Antibody variants against a Pedobacter response regulator

The binder, an antibody Fv, covers a mostly helical surface of a response regulator from Pedobacter, where hydrophobic side chains lie among charged ones and next to loop residues.

Target sequence: MKRTRAIVVDDDKLVLFIHKIMIEDCRPVWDTDYFPDGQSALDYINAQASKEINFIIFLDISMPGLNGWEMLDELEKNPFYNQMFVVLVTAFNSAEDKIKSARYKQVKAHIAKPFKTNDFNLLKSNESLAPFFENSVSTENIS

Starting design: VH: QVQLVQSGAEVKKPGASVKVSCKASGYTAEYNIDHWVRQAPGQGLEWMGYIFASLSFKKYNEKFRGKATMTSDTSASTAYMELSSLRSDDTAVYYCARNASGYLTMAYWGQGTTVTVSS VL: DIVMTQSPSTLSASVGDRVTITCKASQDISDYLAWYQQKPGKAPKLLISDATSLQSGVPSRFSGSGSGTEFTLTISSLQPDDFATYFCQQYFSPPATFGQGTKLEIK

This is the structural model for those sequences.
Amino acid sequence: MKRTRAIVVDDDKLVLFIHKIMIEDCRPVWDTDYFPDGQSALDYINAQASKEINFIIFLDISMPGLNGWEMLDELEKNPFYNQMFVVLVTAFNSAEDKIKSARYKQVKAHIAKPFKTNDFNLLKSNESLAPFFENSVSTENIS
Amino acid sequence: QVQLVQSGAEVKKPGASVKVSCKASGYTAEYNIDHWVRQAPGQGLEWMGYIFASLSFKKYNEKFRGKATMTSDTSASTAYMELSSLRSDDTAVYYCARNASGYLTMAYWGQGTTVTVSS
Amino acid sequence: DIVMTQSPSTLSASVGDRVTITCKASQDISDYLAWYQQKPGKAPKLLISDATSLQSGVPSRFSGSGSGTEFTLTISSLQPDDFATYFCQQYFSPPATFGQGTKLEIK
Repeated sequence: MKRTRAIVVDDDKLVLFIHKIMIEDCRPVWDTDYFPDGQSALDYINAQASKEINFIIFLDISMPGLNGWEMLDELEKNPFYNQMFVVLVTAFNSAEDKIKSARYKQVKAHIAKPFKTNDFNLLKSNESLAPFFENSVSTENIS
Repeated sequence: QVQLVQSGAEVKKPGASVKVSCKASGYTAEYNIDHWVRQAPGQGLEWMGYIFASLSFKKYNEKFRGKATMTSDTSASTAYMELSSLRSDDTAVYYCARNASGYLTMAYWGQGTTVTVSS
Repeated sequence: DIVMTQSPSTLSASVGDRVTITCKASQDISDYLAWYQQKPGKAPKLLISDATSLQSGVPSRFSGSGSGTEFTLTISSLQPDDFATYFCQQYFSPPATFGQGTKLEIK
């Protein structure tokens, strides 16, 4: 089974912190890394990408420098782009954003920011993302 | 300016419960984070947990899980912290605190509520 | 849990002195570090957020530095109002832990 890594990218420090604590509370078994900008996140992903790793990427669109759309363009150039699953995190439920994102195969879902506890339930039911939410804990530790 | 006003001091016997209130007034940030912090006599500060009422999210320091219950009434701008099954080592000053807009840190503090547990 | 270790535990100084207080984190916390001042019988007062950002209304003689695992609070010229206990706090990961405190006393 391929390893999973979660990536969270947002230049708003308060929003990044909110997402960090919610993901760590809801998915403590994920290996999760947090980035305040698109370029640092992209550099990390490109350095780590391999056929053995699936990425779930929570990506803010509106960032200074390398924005979320530009980051999506760069991710498509990666040889392992089929293993990169993007959840766009946006300030508004914009029809323009949904239309634009449709051309990116890596984009699997949209969440309005800030991330809420119920959004995990929506992601669990997403067919493309459901494997990231499967329990890998041994049955002898379940009680 | 944001002000946090806590309920008054409490004297309780072991085994009792206490509920401390923290009423906020003034402006609210887009994402209010309400913290609870305790300080036992002569000791340092200890984070108990926080609540993001607008996000329906809260997190406890595991040390206080089962001891403390944090709740919020957003219509009354009041946070609550209930301590159950009080013991003498729960004697402390309990503070509420809130972030400022654009910051994660505890910019505004209540005056503290002294809880004394004695037989 | 991330352990925050302050040094020194007690510091004696005179009005006008430059003082430094050090805080070490048990792991990399980036700049998710705050400094608080507390006087007896009073709630803590936030001085610095994000390792270096001075809170509004805090005198400019206070400054913070550091990132990663080592952080410093500096008071460039002590005033009588500055004799208090100082705490660092990380908010990188819950539980949000405090250092044990540094008591700054008049010499």

All structures and outcomes here are computed predictions, and none has been checked by experiment. Residues are numbered sequentially along each chain. Binder residues are marked heavy-chain or light-chain, and all others belong to the target. Each variant is made from, and compared with, the reference: the best design so far.

1. Q: Heavy-chain Y31 in CDR-H1 rests against target L14, I18 and P114. What does Y31→F do? A: It is predicted to diminish binding, and the variant cannot be placed reliably on the target. Phenylalanine keeps the ring but lacks the hydroxyl, so the polar tip may matter, although the contacts do not show how.

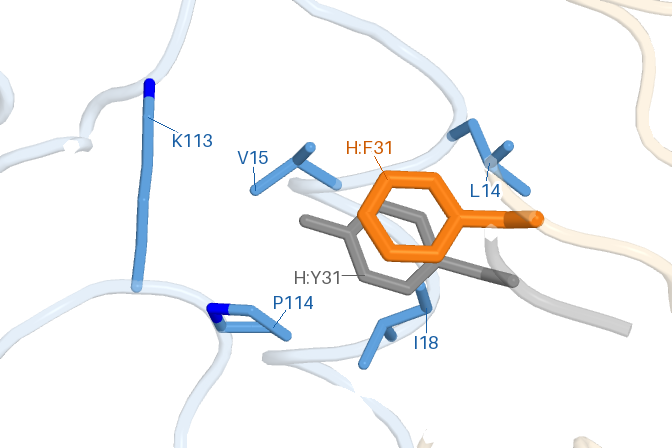
Heavy-chain Y31→F, with the old side chain in gray, the new one in orange, and target L14, V15, I18, K113 and P114 in blue. Only one of the repeated predictions is pictured each time, with dashes for its possible hydrogen bonds; the text follows the consensus of the predictions, so the two can differ.

2. Q: Light-chain S30 in CDR-L1 has no consistent contact with the target. How does S30→Y fare? A: This mutation is predicted to boost binding, and the variant becomes the reference. The tyrosine lies against target P36, and the binder shifts. Heavy-chain I33 gains contact with F17, and heavy-chain L104 with K13. Meanwhile, heavy-chain F57 leaves M22, light-chain F92 stops packing against K20, and heavy-chain K59 loses its salt bridge to D25. Aromatic rings pair well with proline, which may explain the gain, though the shift could also contribute.

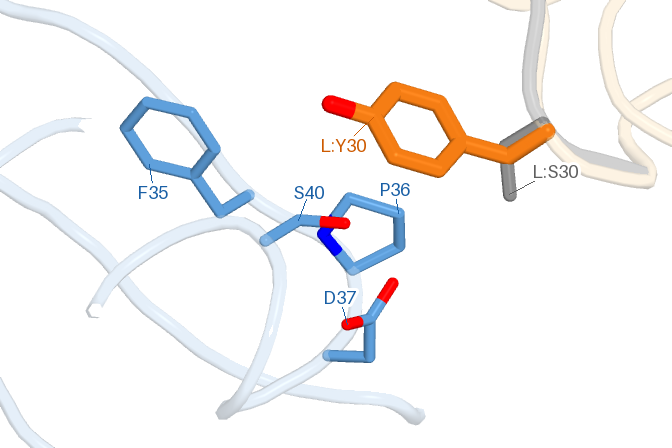
Light-chain S30→Y near target F35, P36, D37 and S40, with the old binder laid onto the new pose.

3. Q: Heavy-chain K58 in CDR-H2 makes no lasting target contact, while heavy-chain L104 in CDR-H3 nestles against K13, L14 and F17. What follows from K58→P together with L104→Y? A: The pair is predicted to diminish binding greatly. No dependable arrangement of the complex emerges. Tyrosine may crowd the leucine's site, or proline may distort the backbone, but neither mutation can be blamed alone.

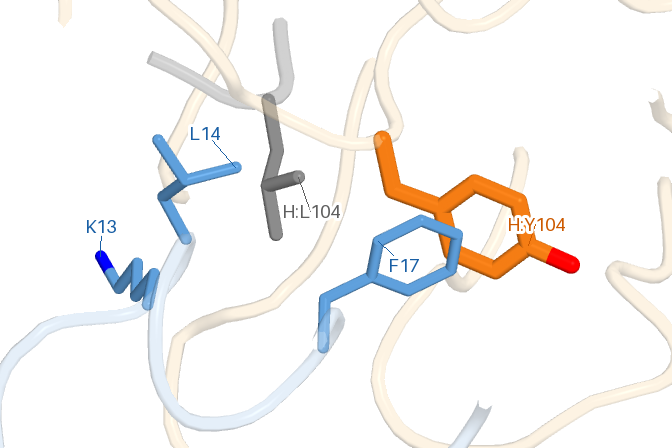
Heavy-chain L104→Y beside target K13, L14 and F17.

4. Q: Heavy-chain G102 in CDR-H3 just grazes target L14. What is the effect of G102→S? A: Diminished binding is predicted. The serine finds no stable partner on the target, and so small a change in contact does not explain the result.

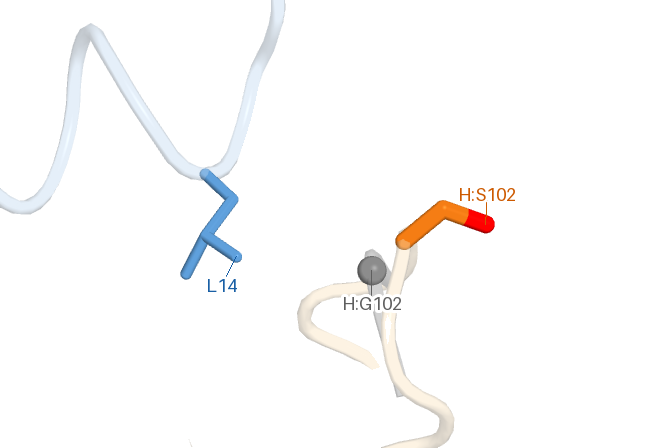
Heavy-chain G102→S beside target L14.

5. Q: Light-chain Y32 in CDR-L1 lies against target K13 and P36. What happens with Y32→Q? A: The mutation is predicted to diminish binding. Glutamine only brushes K13, and the binder moves. Heavy-chain L104 and light-chain D50 lose their packing against K13, and light-chain Y30 leaves P36, although heavy-chain F57 regains M22 and light-chain F92 regains K20. The ring probably offers a broad surface that flexible glutamine cannot replace.

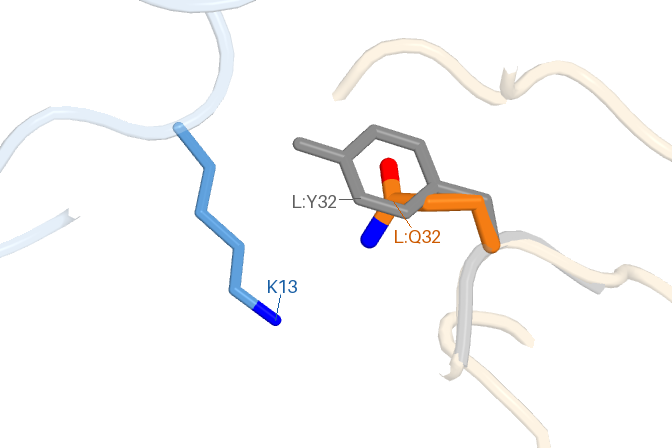
Light-chain Y32→Q near target K13, with the old binder laid onto the new pose.

6. Q: With light-chain Y32 still against target K13 and P36 in the reference, what does Y32→D do? A: Aspartate is predicted to diminish binding sharply. The binder's position becomes uncertain. A negative charge might attract the lysine, but it apparently cannot make up for the ring's reach and packing.

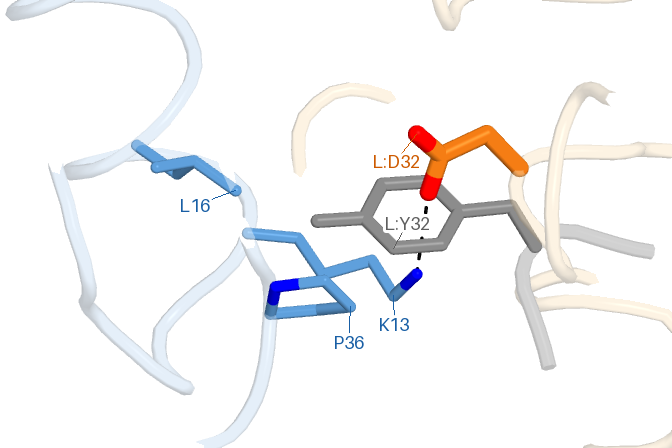
Light-chain Y32→D beside target K13, L16 and P36.

7. Q: In CDR-H2, heavy-chain L55 contacts target I18 and I21, and heavy-chain F57 contacts I21. How do L55→Y and F57→S fare together? A: They are predicted to boost binding, and both enter the reference. The tyrosine settles against I18 and M22, while the serine lightly touches I21 and D25. The new ring may cover the hydrophobic helix face better, with the small polar neighbor suiting its acidic edge, but their separate contributions are unknown.

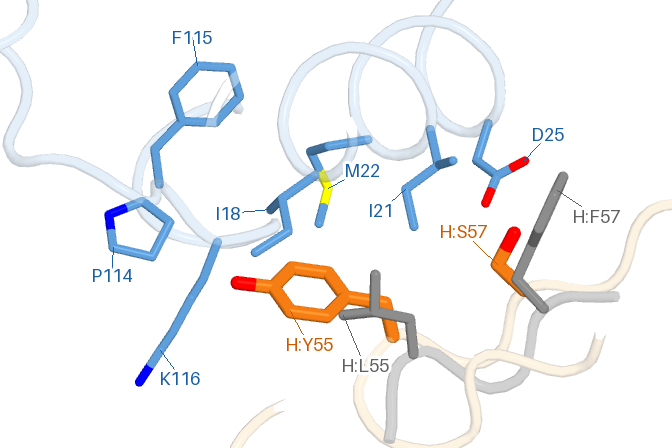
Heavy-chain L55→Y and F57→S with target I18, I21, M22, D25, P114, F115 and K116.

8. Q: Light-chain D31 in CDR-L1 forms a salt bridge with target K13. What comes of D31→Y? A: Binding is predicted to diminish greatly. No trustworthy placement is found for the variant. A bulky neutral ring cannot form the salt bridge, which suggests that pairing with this lysine's charge matters.

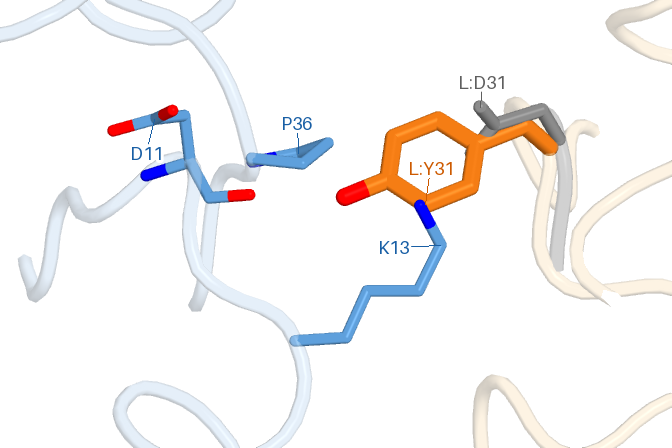
Light-chain D31→Y near target D11, K13 and P36, with the variant laid onto the earlier design's pose.

9. Q: Heavy-chain G102 skims target L14, and light-chain Y32 leans on K13 and P36. What results from combining G102→S with Y32→T? A: The combination is predicted to diminish binding severely. The complex has no well-defined arrangement. This serine is unfavorable alone on an earlier reference, and losing the ring probably adds to the cost, though threonine's share is not isolated.

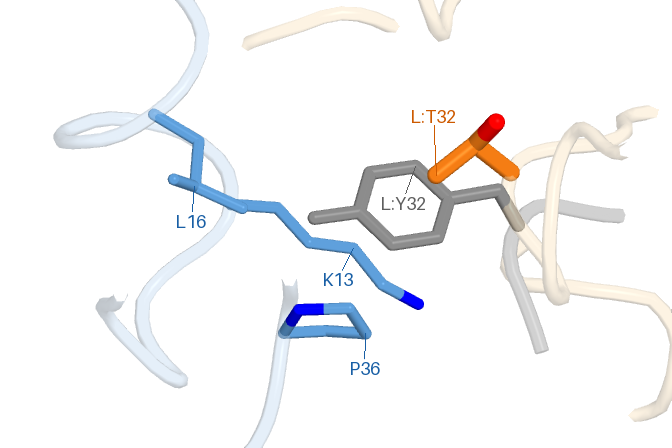
Light-chain Y32→T beside target K13, L16 and P36.

10. Q: Heavy-chain I33 in CDR-H1 sits against target F17. What does I33→Y do? A: It is predicted to diminish binding greatly. The tyrosine still meets F17, and hydrogen bonds appear from heavy-chain Y55 to the F115 backbone and from heavy-chain S57 to D25. However, heavy-chain F52 loses F17. The larger side chain may disrupt shared packing around F17, at a cost the new bonds do not repay.

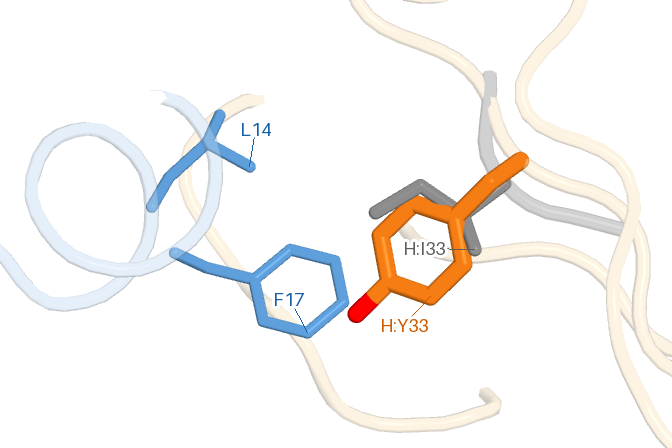
Heavy-chain I33→Y beside target L14 and F17.

11. Q: Light-chain D50 in CDR-L2 presses against target K13 and forms a salt bridge with it. How does D50→I fare? A: The prediction is strongly diminished binding. The variant cannot be positioned with confidence. Branched, nonpolar isoleucine probably makes a poor neighbor for the lysine's charged tip.

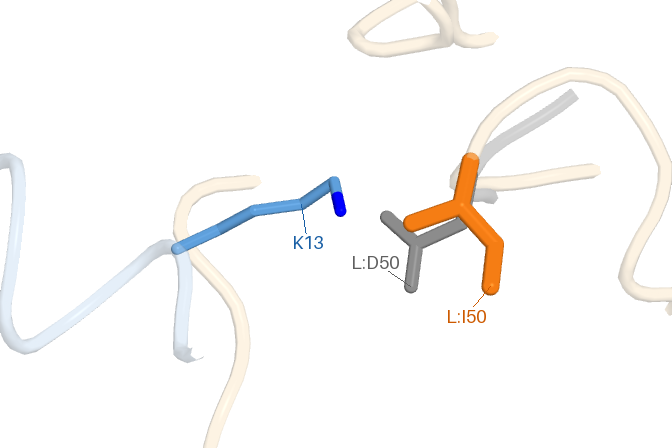
Light-chain D50→I beside target K13.

12. Q: Heavy-chain G102 has only marginal contact with target L14. What happens with G102→E? A: Predicted binding is essentially unchanged, and the reference keeps glycine. Glutamate likewise only grazes L14. Since this larger residue is tolerated, simple crowding is unlikely to explain the serine result.

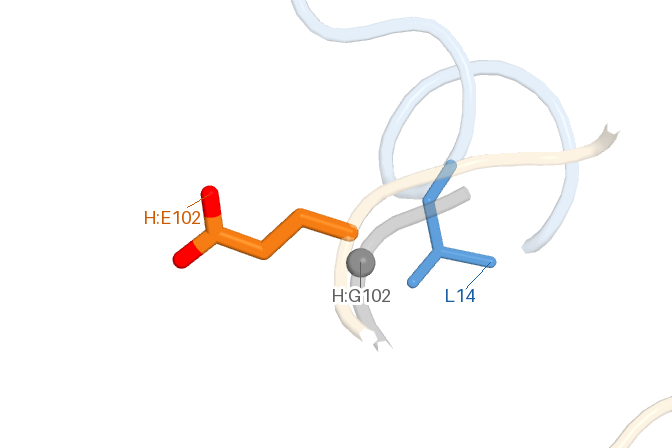
Heavy-chain G102→E beside target L14.

13. Q: Light-chain P94 in CDR-L3 scarcely reaches target K20. What is the effect of P94→D? A: Aspartate is predicted to boost binding and joins the reference. It forms a salt bridge with K20, while heavy-chain S57 gains a hydrogen bond to D25. These attractions seem to outweigh any repulsion between the new aspartate and nearby target E24.

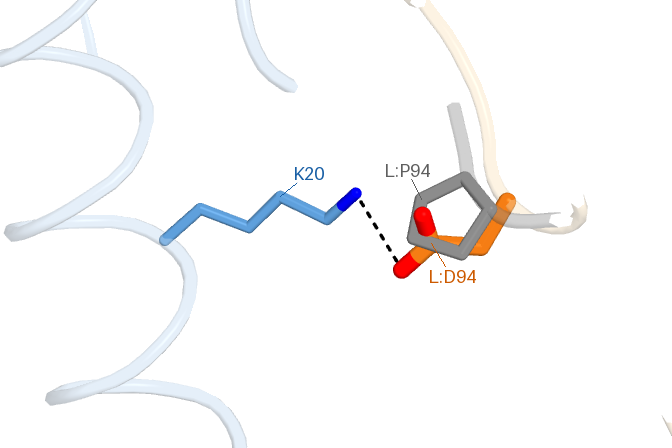
Light-chain P94→D beside target K20.

14. Q: In this reference, light-chain Y32 still contacts target K13 and P36. What does Y32→Q do here? A: This time it is predicted to diminish binding greatly. Glutamine again hardly meets K13. Light-chain Y30 loses S40, light-chain D94 loses its salt bridge to K20, and heavy-chain S57 loses its hydrogen bond to D25. Such scattered losses suggest that the ring helps seat both chains.

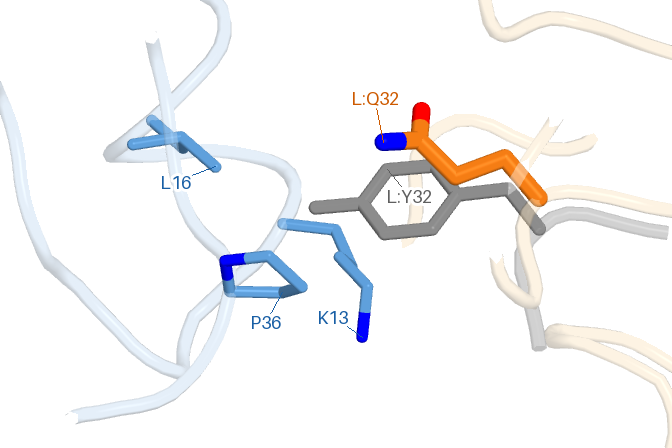
Light-chain Y32→Q beside target K13, L16 and P36.

15. Q: Heavy-chain F52 in CDR-H2 spans target F17, I18 and I21. What follows from F52→I? A: The mutation is predicted to diminish binding steeply. Isoleucine retains only the I21 contact. Hydrophobicity alone appears insufficient, as bridging these helix residues probably takes the ring's breadth.

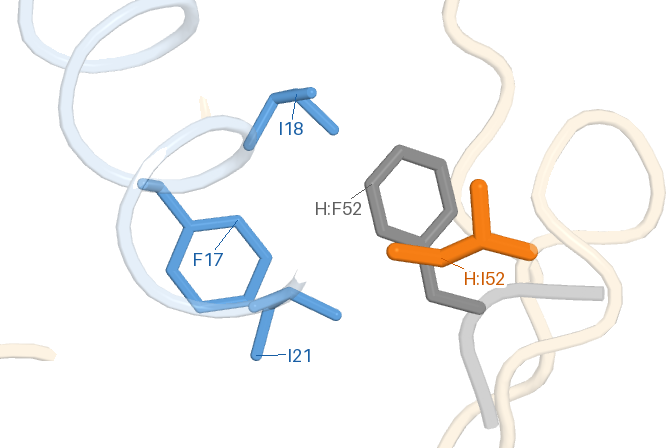
Heavy-chain F52→I beside target F17, I18 and I21.

The best design overall is variant 13, which carries light-chain S30→Y and P94→D with heavy-chain L55→Y and F57→S. Together these mutations are predicted to boost binding greatly over the start, and the interface is modelled with confidence.

Final design: VH: QVQLVQSGAEVKKPGASVKVSCKASGYTAEYNIDHWVRQAPGQGLEWMGYIFASYSSKKYNEKFRGKATMTSDTSASTAYMELSSLRSDDTAVYYCARNASGYLTMAYWGQGTTVTVSS VL: DIVMTQSPSTLSASVGDRVTITCKASQDIYDYLAWYQQKPGKAPKLLISDATSLQSGVPSRFSGSGSGTEFTLTISSLQPDDFATYFCQQYFSDPATFGQGTKLEIK

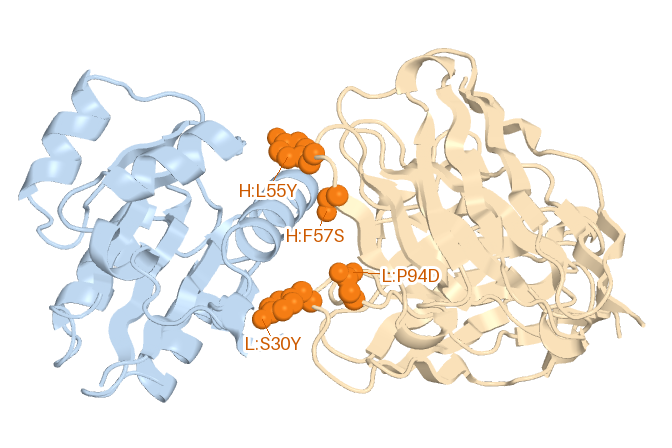
The whole final complex, with the target in pale blue, the binder in pale orange and the side chains that differ from the start as orange spheres.

On this target, the predictions favor aromatic and aliphatic cover for the hydrophobic patch of L14, F17, I18, I21 and M22. Heavy-chain Y31, Y50, F52 and Y55 supply the rings, and heavy-chain I33 and L104 the aliphatic packing. Heavy-chain Y55 is supported only as a pair with the small, polar heavy-chain S57, which faces D25. Around the patch, the predictions favor light-chain Y30 and Y32 against P36, and acids by the target's lysines: light-chain D31 and D50 at K13, and light-chain D94 at K20.

They disfavor removing the acids near K13, replacing the rings of light-chain Y32 or heavy-chain F52 with smaller side chains, dropping the hydroxyl of heavy-chain Y31, and enlarging heavy-chain I33 to tyrosine. Heavy-chain K58→P combined with L104→Y is also disfavored, as is serine at heavy-chain position 102, where glycine and glutamate fare alike.